# Fitting a minibinder to the arsenate reductase ArsC

A methionine, with its flexible, greasy side chain, sits in a surface loop of ArsC, an arsenate reductase from Nitrospirales. Facing it is a 63-residue minibinder with two helices. Everything said here about structure and binding comes from computer prediction, not measurement.

Target sequence: MSTPAKKSVFFLCTGNSCRSQMAEGFLRHLARDRYEVSSAGTHPMGLHSRAVETMQDINIDISDQRSQSIDEFEGVSFDYVVTVCDRAKESCPTTPVGGTRTHWSIDDPTSVIGSGDQRQAEFERVRDIIGERVKQFIQKDSNKT

Starting binder: QTIQELENNLKELKIKLKVIKKKIKKVKNDPKMHKFYKHIRKQILSFMDDIKLVIRRKKKALQ

The binder's Leu13, Gln43, Ile44 and Phe47 gather around that methionine, the target's Met45. Further along, the binder's Asp50 and Arg57 form salt bridges. Each step mutates the template, meaning the best design so far.

## Step 1: Lysine in place of Gln1, tyrosine in place of His39, serine in place of Ile40

How does the binder take mutations at its tip and in helix 2?

Result: It is far less likely to bind, by the model, and has no reliable pose. The original residues hydrogen-bond to the target's Leu47 backbone and Asp108, and rest against its His43, respectively. Any of the three mutations could be responsible.

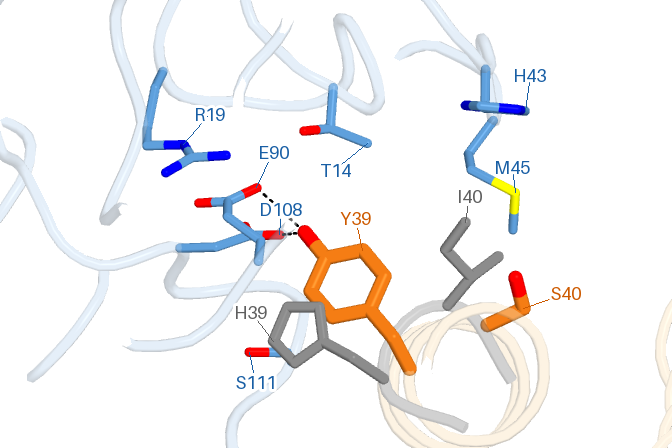
Tyrosine in place of His39 and serine in place of Ile40 near the target's His43, Met45 and Asp108, with old side chains gray, new ones orange and target residues blue. Here and below, any dashes link polar atoms that lie close in one sampled model; some don't hold up in repeat predictions, and the text doesn't count them.

## Step 2: Tryptophan in place of Leu13

What does a bigger side chain do in helix 1?

Result: Predicted binding is reduced. Tryptophan still lies against the target's Met45, but the binder shifts, perhaps to accommodate the ring. Despite new contacts elsewhere, three hydrogen bonds to the target's backbone disappear, at Pro44, Met45 and Leu47.

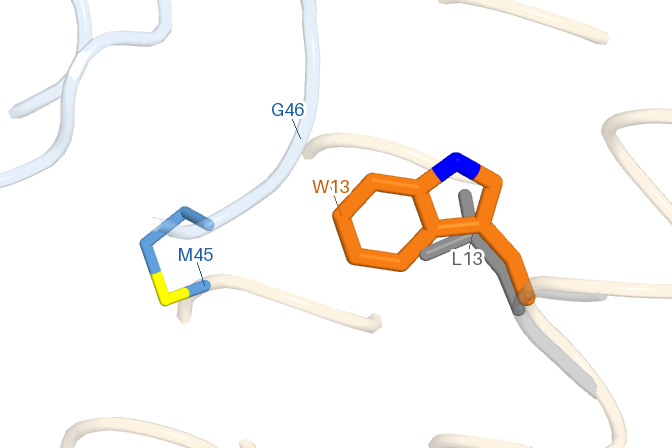
Tryptophan in place of Leu13 by the target's Met45 and Gly46, with the old binder overlaid on the new pose.

## Step 3: Histidine in place of Asn9

How does a polar ring fare one turn earlier?

Result: Predicted binding improves, and this becomes the template. Histidine keeps asparagine's hydrogen bond to the target's Met45 backbone and also covers Gly46, whose lack of a side chain probably leaves room for a ring. The binder's Ser46 gains contacts with the target's Ser111, Val112 and Arg119.

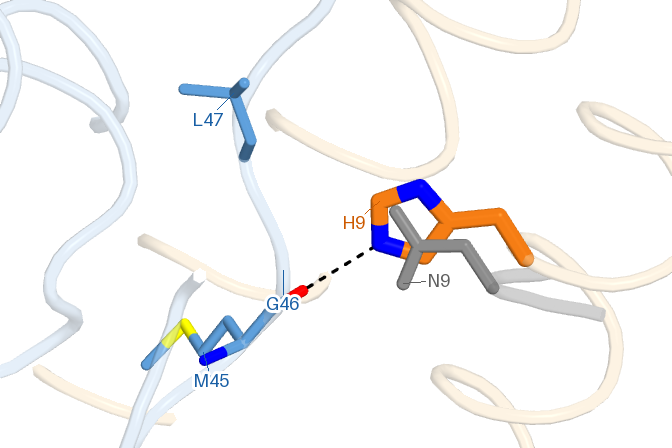
Histidine in place of Asn9 beside the target's Met45, Gly46 and Leu47.

## Step 4: Alanine in place of Leu13

What happens with just a methyl group here?

Result: Predicted binding falls sharply, and the model cannot place the binder with confidence. Alanine is presumably too short to cover the target's Met45 as leucine does.

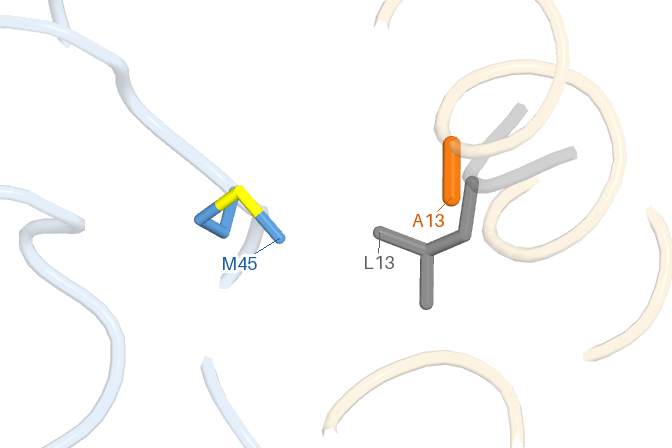
Alanine in place of Leu13 near the target's Met45.

## Step 5: Methionine in place of Leu6, lysine in place of Ile40, arginine in place of Lys42

What comes of these three long side chains?

Result: The model finds binding less likely. Lys40 gives up isoleucine's packing on the target's Thr14, His43 and Met45, plausibly because a charge suits that patch poorly. Arg42 moves from the target's Ser111 to Ile113, while Met6 still only grazes Ser49. No single mutation can be blamed.

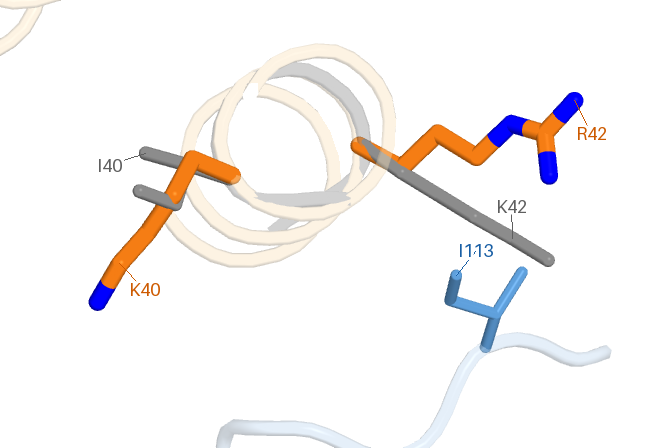
Lysine in place of Ile40 and arginine in place of Lys42, with the target's Ile113 and the old binder overlaid on the new pose.

## Step 6: Glutamine in place of Ile20, histidine in place of Tyr37, valine in place of Leu53

How do mutations at the interface's edge play out?

Result: Predicted binding is greatly reduced. All three original residues only brush the target, and although the binder's Ser46 loses its hold on the target's Ser111 and Val112, the contacts hardly explain so large a drop.

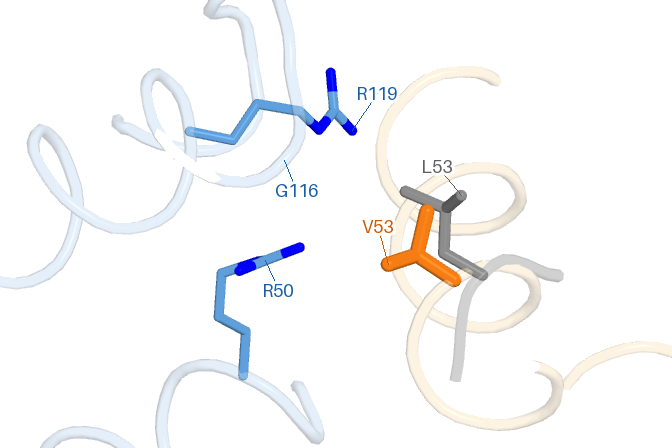
Valine in place of Leu53 near the target's Arg50, Gly116 and Arg119.

## Step 7: Glutamine in place of Asp49

What follows from removing a negative charge in helix 2?

Result: The binder is less likely to bind, by the model. Glutamine gains a hydrogen bond to the target's Gly114 backbone. Aspartate makes only marginal contact with the target's Arg119, but its attraction to that positive charge may be worth more.

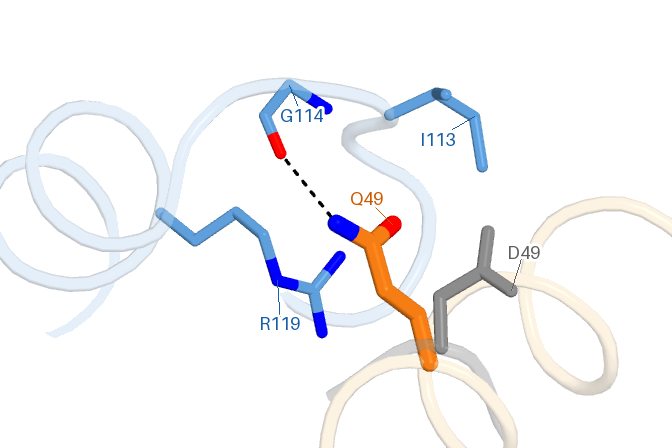
Glutamine in place of Asp49 near the target's Ile113, Gly114 and Arg119.

## Step 8: Tryptophan in place of Ile40

How does a large aromatic fit this position?

Result: Predicted binding declines. Tryptophan keeps the target's His43 and Met45 but loses Thr14. The binder's Leu13, Phe36 and His39 also lose packing contacts, suggesting that the bulk unsettles the surrounding fit.

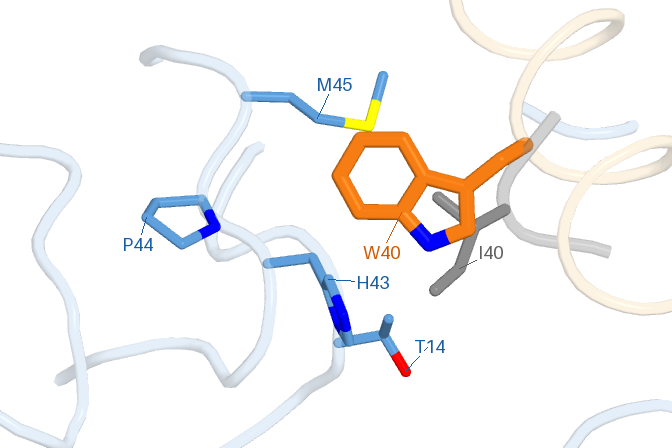
Tryptophan in place of Ile40 beside the target's Thr14, His43 and Met45.

## Step 9: Threonine in place of Phe47

What does a small polar residue do midway along helix 2?

Result: Binding becomes less likely in the model. Phenylalanine spans the target's Met45, Gly46 and His48, whereas threonine reaches only His48. Uncovering the methionine is a likely cost.

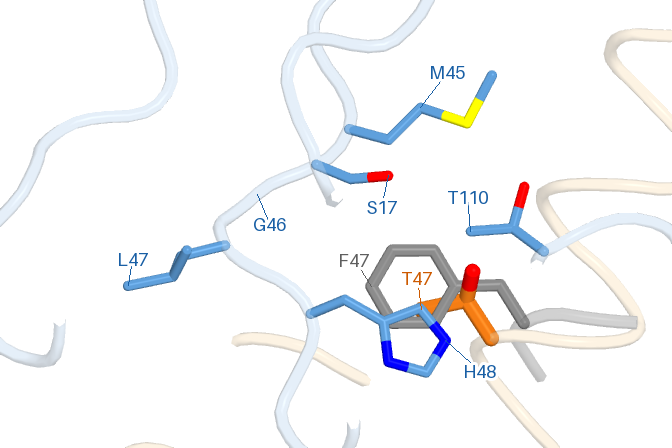
Threonine in place of Phe47 by the target's Met45, Gly46 and His48.

## Step 10: Glutamate in place of Lys16

What is the effect of reversing a charge in helix 1?

Result: Predicted binding is about the same, so the template stays. Lysine's hydrogen bond to the target's Pro44 backbone and its packing on Met45 give way to a glancing contact with His43. Those interactions appear dispensable.

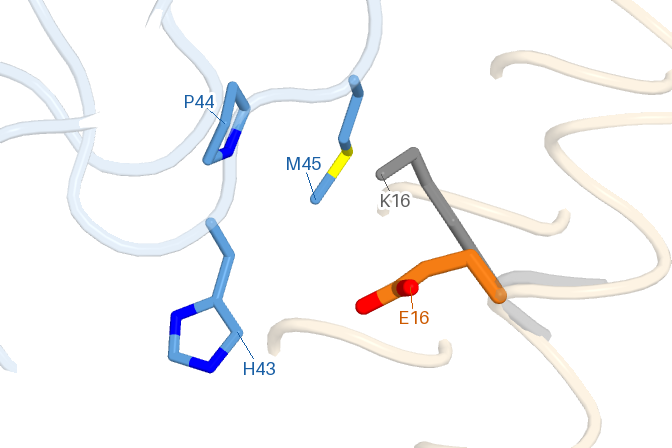
Glutamate in place of Lys16 near the target's His43, Pro44 and Met45.

## Step 11: Serine in place of Leu13

How does a hydroxyl group fare here?

Result: Binding is far less likely, by the model, and no dependable pose emerges. Like alanine, serine probably cannot cover the target's Met45. Given tryptophan's showing, the position seems to need a medium-sized hydrophobic residue.

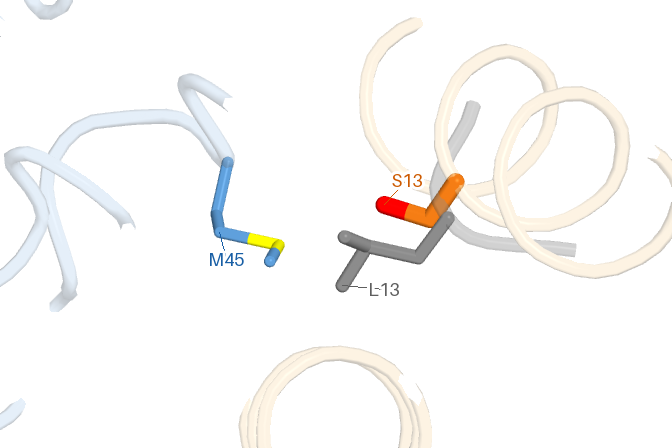
Serine in place of Leu13 near the target's Met45.

## Step 12: Tryptophan in place of Leu53

What does added bulk do late in helix 2?

Result: Predicted binding is reduced. Tryptophan settles against the target's Arg50 and Gly116, where leucine makes little contact, but the binder's His39, Ile40 and Ser46 each lose a packing partner. The local gain may come at the expense of the wider fit.

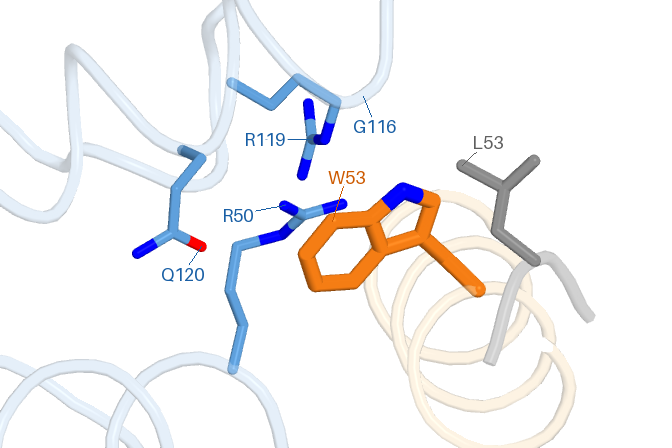
Tryptophan in place of Leu53 by the target's Arg50, Gly116 and Arg119.

## Step 13: Arginine in place of Phe47

How does a long, positive side chain compare with the ring?

Result: The model sees little difference, and the template keeps phenylalanine. Arginine still packs against the target's Met45 and Gly46, and adds hydrogen bonds to the Met45 and Leu47 backbone. These may offset the packing lost by the binder's His9 and Leu13.

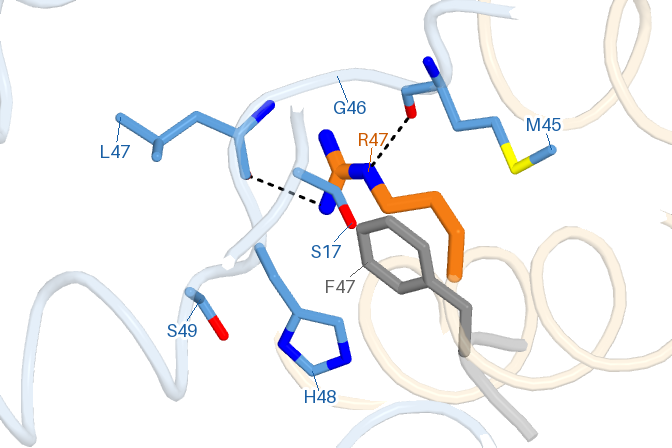
Arginine in place of Phe47 alongside the target's Met45, Gly46 and Leu47.

## Step 14: Serine in place of Leu6, aspartate in place of both Ser46 and Val54

What does a more polar face do?

Result: Predicted binding holds roughly level, and the template stands. Ser46's hydrogen bonds to the target's Thr110, Val112 and Arg119 vanish, leaving Asp46 simply resting on Thr110. Binder positions 6 and 54 make little contact either way. The serine's network looks optional, unless the other mutations compensate.

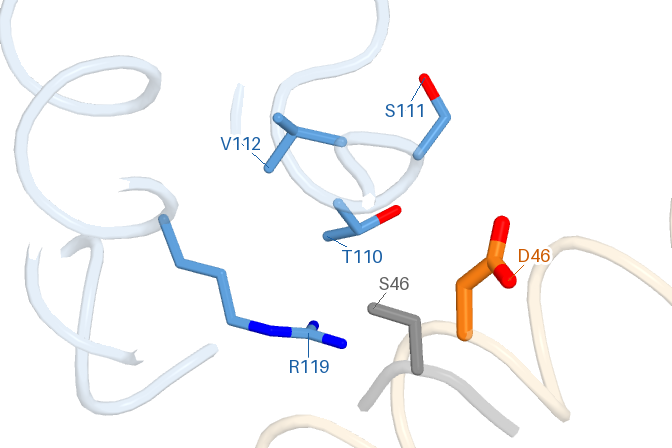
Aspartate in place of Ser46 near the target's Thr110, Val112 and Arg119.

## Step 15: Arginine in place of both Lys21 and Lys52, valine in place of Ile40

Do three conservative mutations make a difference?

Result: Predicted binding is essentially unchanged, and none is kept. Neither arginine engages the target, just like the lysines before. Valine only skims the target's Thr14, His43 and Met45, so a somewhat smaller hydrophobic residue seems tolerable here.

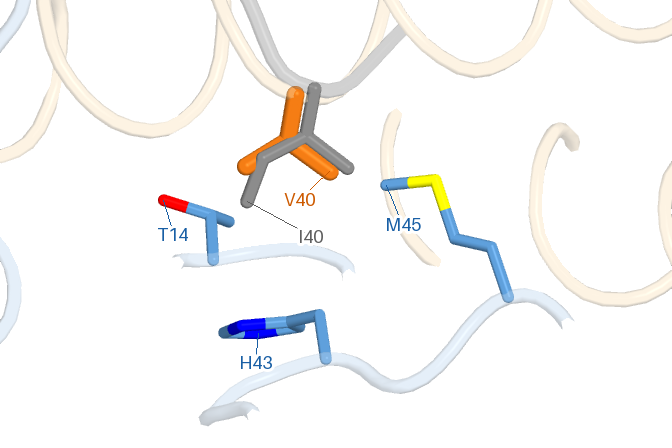
Valine in place of Ile40 by the target's Thr14, His43 and Met45.

## Step 16: Leucine in place of Ile20, glutamate in place of Phe47, valine in place of Leu53

How does an acid fare alongside two hydrophobic swaps?

Result: Predicted binding drops steeply, with no trustworthy pose. Glutamate may be a poor match for the target's Met45 and nearby backbone carbonyls. However, Val53 and a mutation at position 20 also feature in step 6, so the cause remains open.

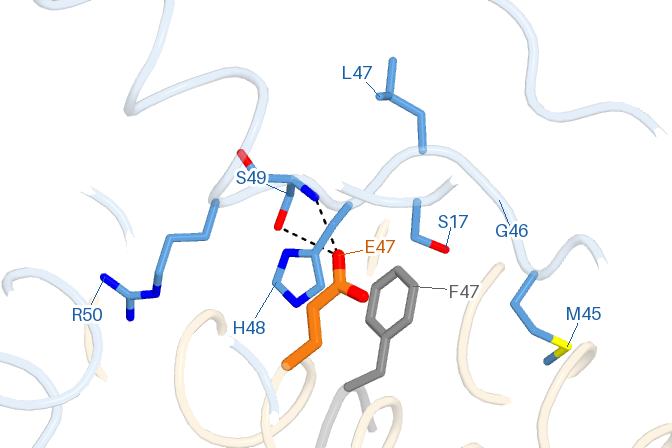
Glutamate in place of Phe47 near the target's Met45, Gly46 and His48.

## Step 17: Isoleucine in place of Val54

What does one extra carbon do?

Result: The binder is more likely to bind, by the model, and becomes the new template. Valine grazes the target's Ser49, while isoleucine also brushes His48 and Arg50. It may fill the space better, though such light contacts are only a partial explanation.

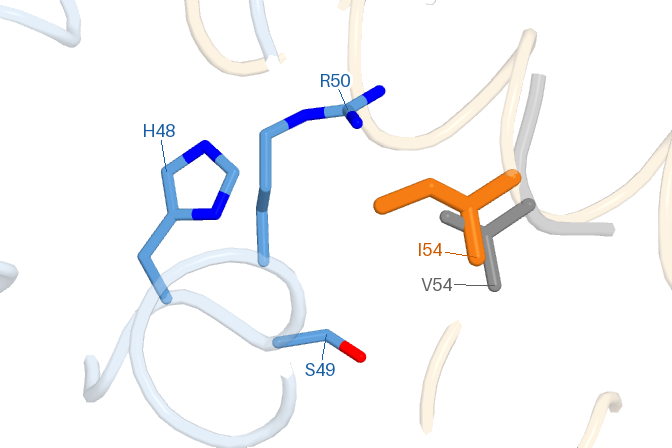
Isoleucine in place of Val54 near the target's His48, Ser49 and Arg50.

## Step 18: Isoleucine in place of both Leu6 and Phe47, glutamate in place of Leu53

What do two branched side chains and an acid do together?

Result: Predicted binding is improved, and all three are kept. Ile6 now packs against the target's Ser49. Ile47 retains the target's Met45 and His48, trading Ser17 for Thr110. The binder's Glu53 has no lasting contact, but its Asp50 gains a salt bridge to the target's Arg119, and Ile54 settles onto Ser49 and Arg50. The credit cannot be divided among the mutations.

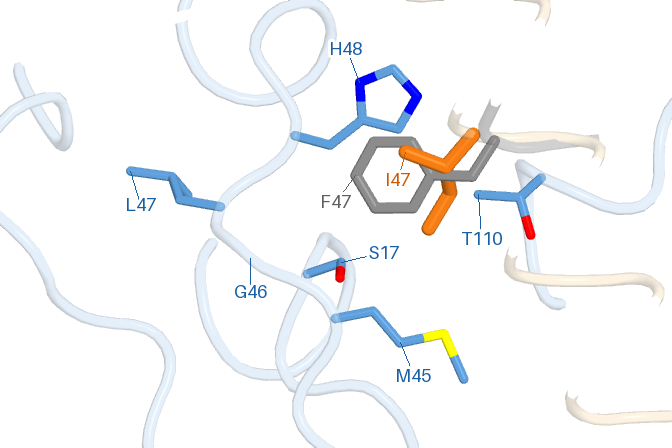
Isoleucine in place of Phe47 by the target's Met45, His48 and Thr110.

## The resulting design

The best design is that of step 18, carrying Ile6, His9, Ile47, Glu53 and Ile54. By the model, it is far more likely to bind than the starting binder, and its interface is predicted with confidence.

Final binder: QTIQEIENHLKELKIKLKVIKKKIKKVKNDPKMHKFYKHIRKQILSIMDDIKEIIRRKKKALQ

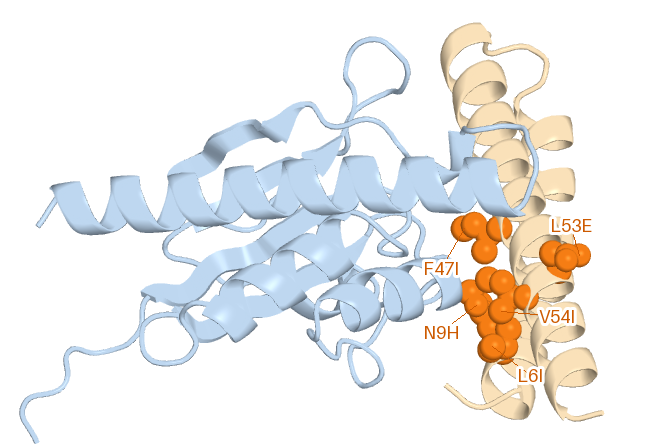
The final complex, with the target pale blue, the binder pale orange and side chains that differ from the start as orange spheres.

## What this target wants

The predictions favor a close-fitting hydrophobic cover for the target's Met45: leucine at binder position 13, isoleucine or perhaps valine at 40, and the untested Ile44 beside them. Position 47 seems to need enough reach to touch the methionine, which phenylalanine, arginine and isoleucine all have. Histidine at 9 both bonds to the loop's backbone and packs against it.

Around the target's Ser49 and Arg50, the model favors isoleucine at binder position 54. It also prefers aspartate to glutamine at 49, near the target's Arg119. The binder's Asp50, Arg57 and Lys58 supply salt bridges in the final model, though no step tests them.

The predictions argue against tiny residues at 13, threonine at 47, and tryptophan at 13, 40 or 53. Serine or lysine at 40, glutamate at 47 and valine at 53 are also suspect, but appear only alongside other mutations.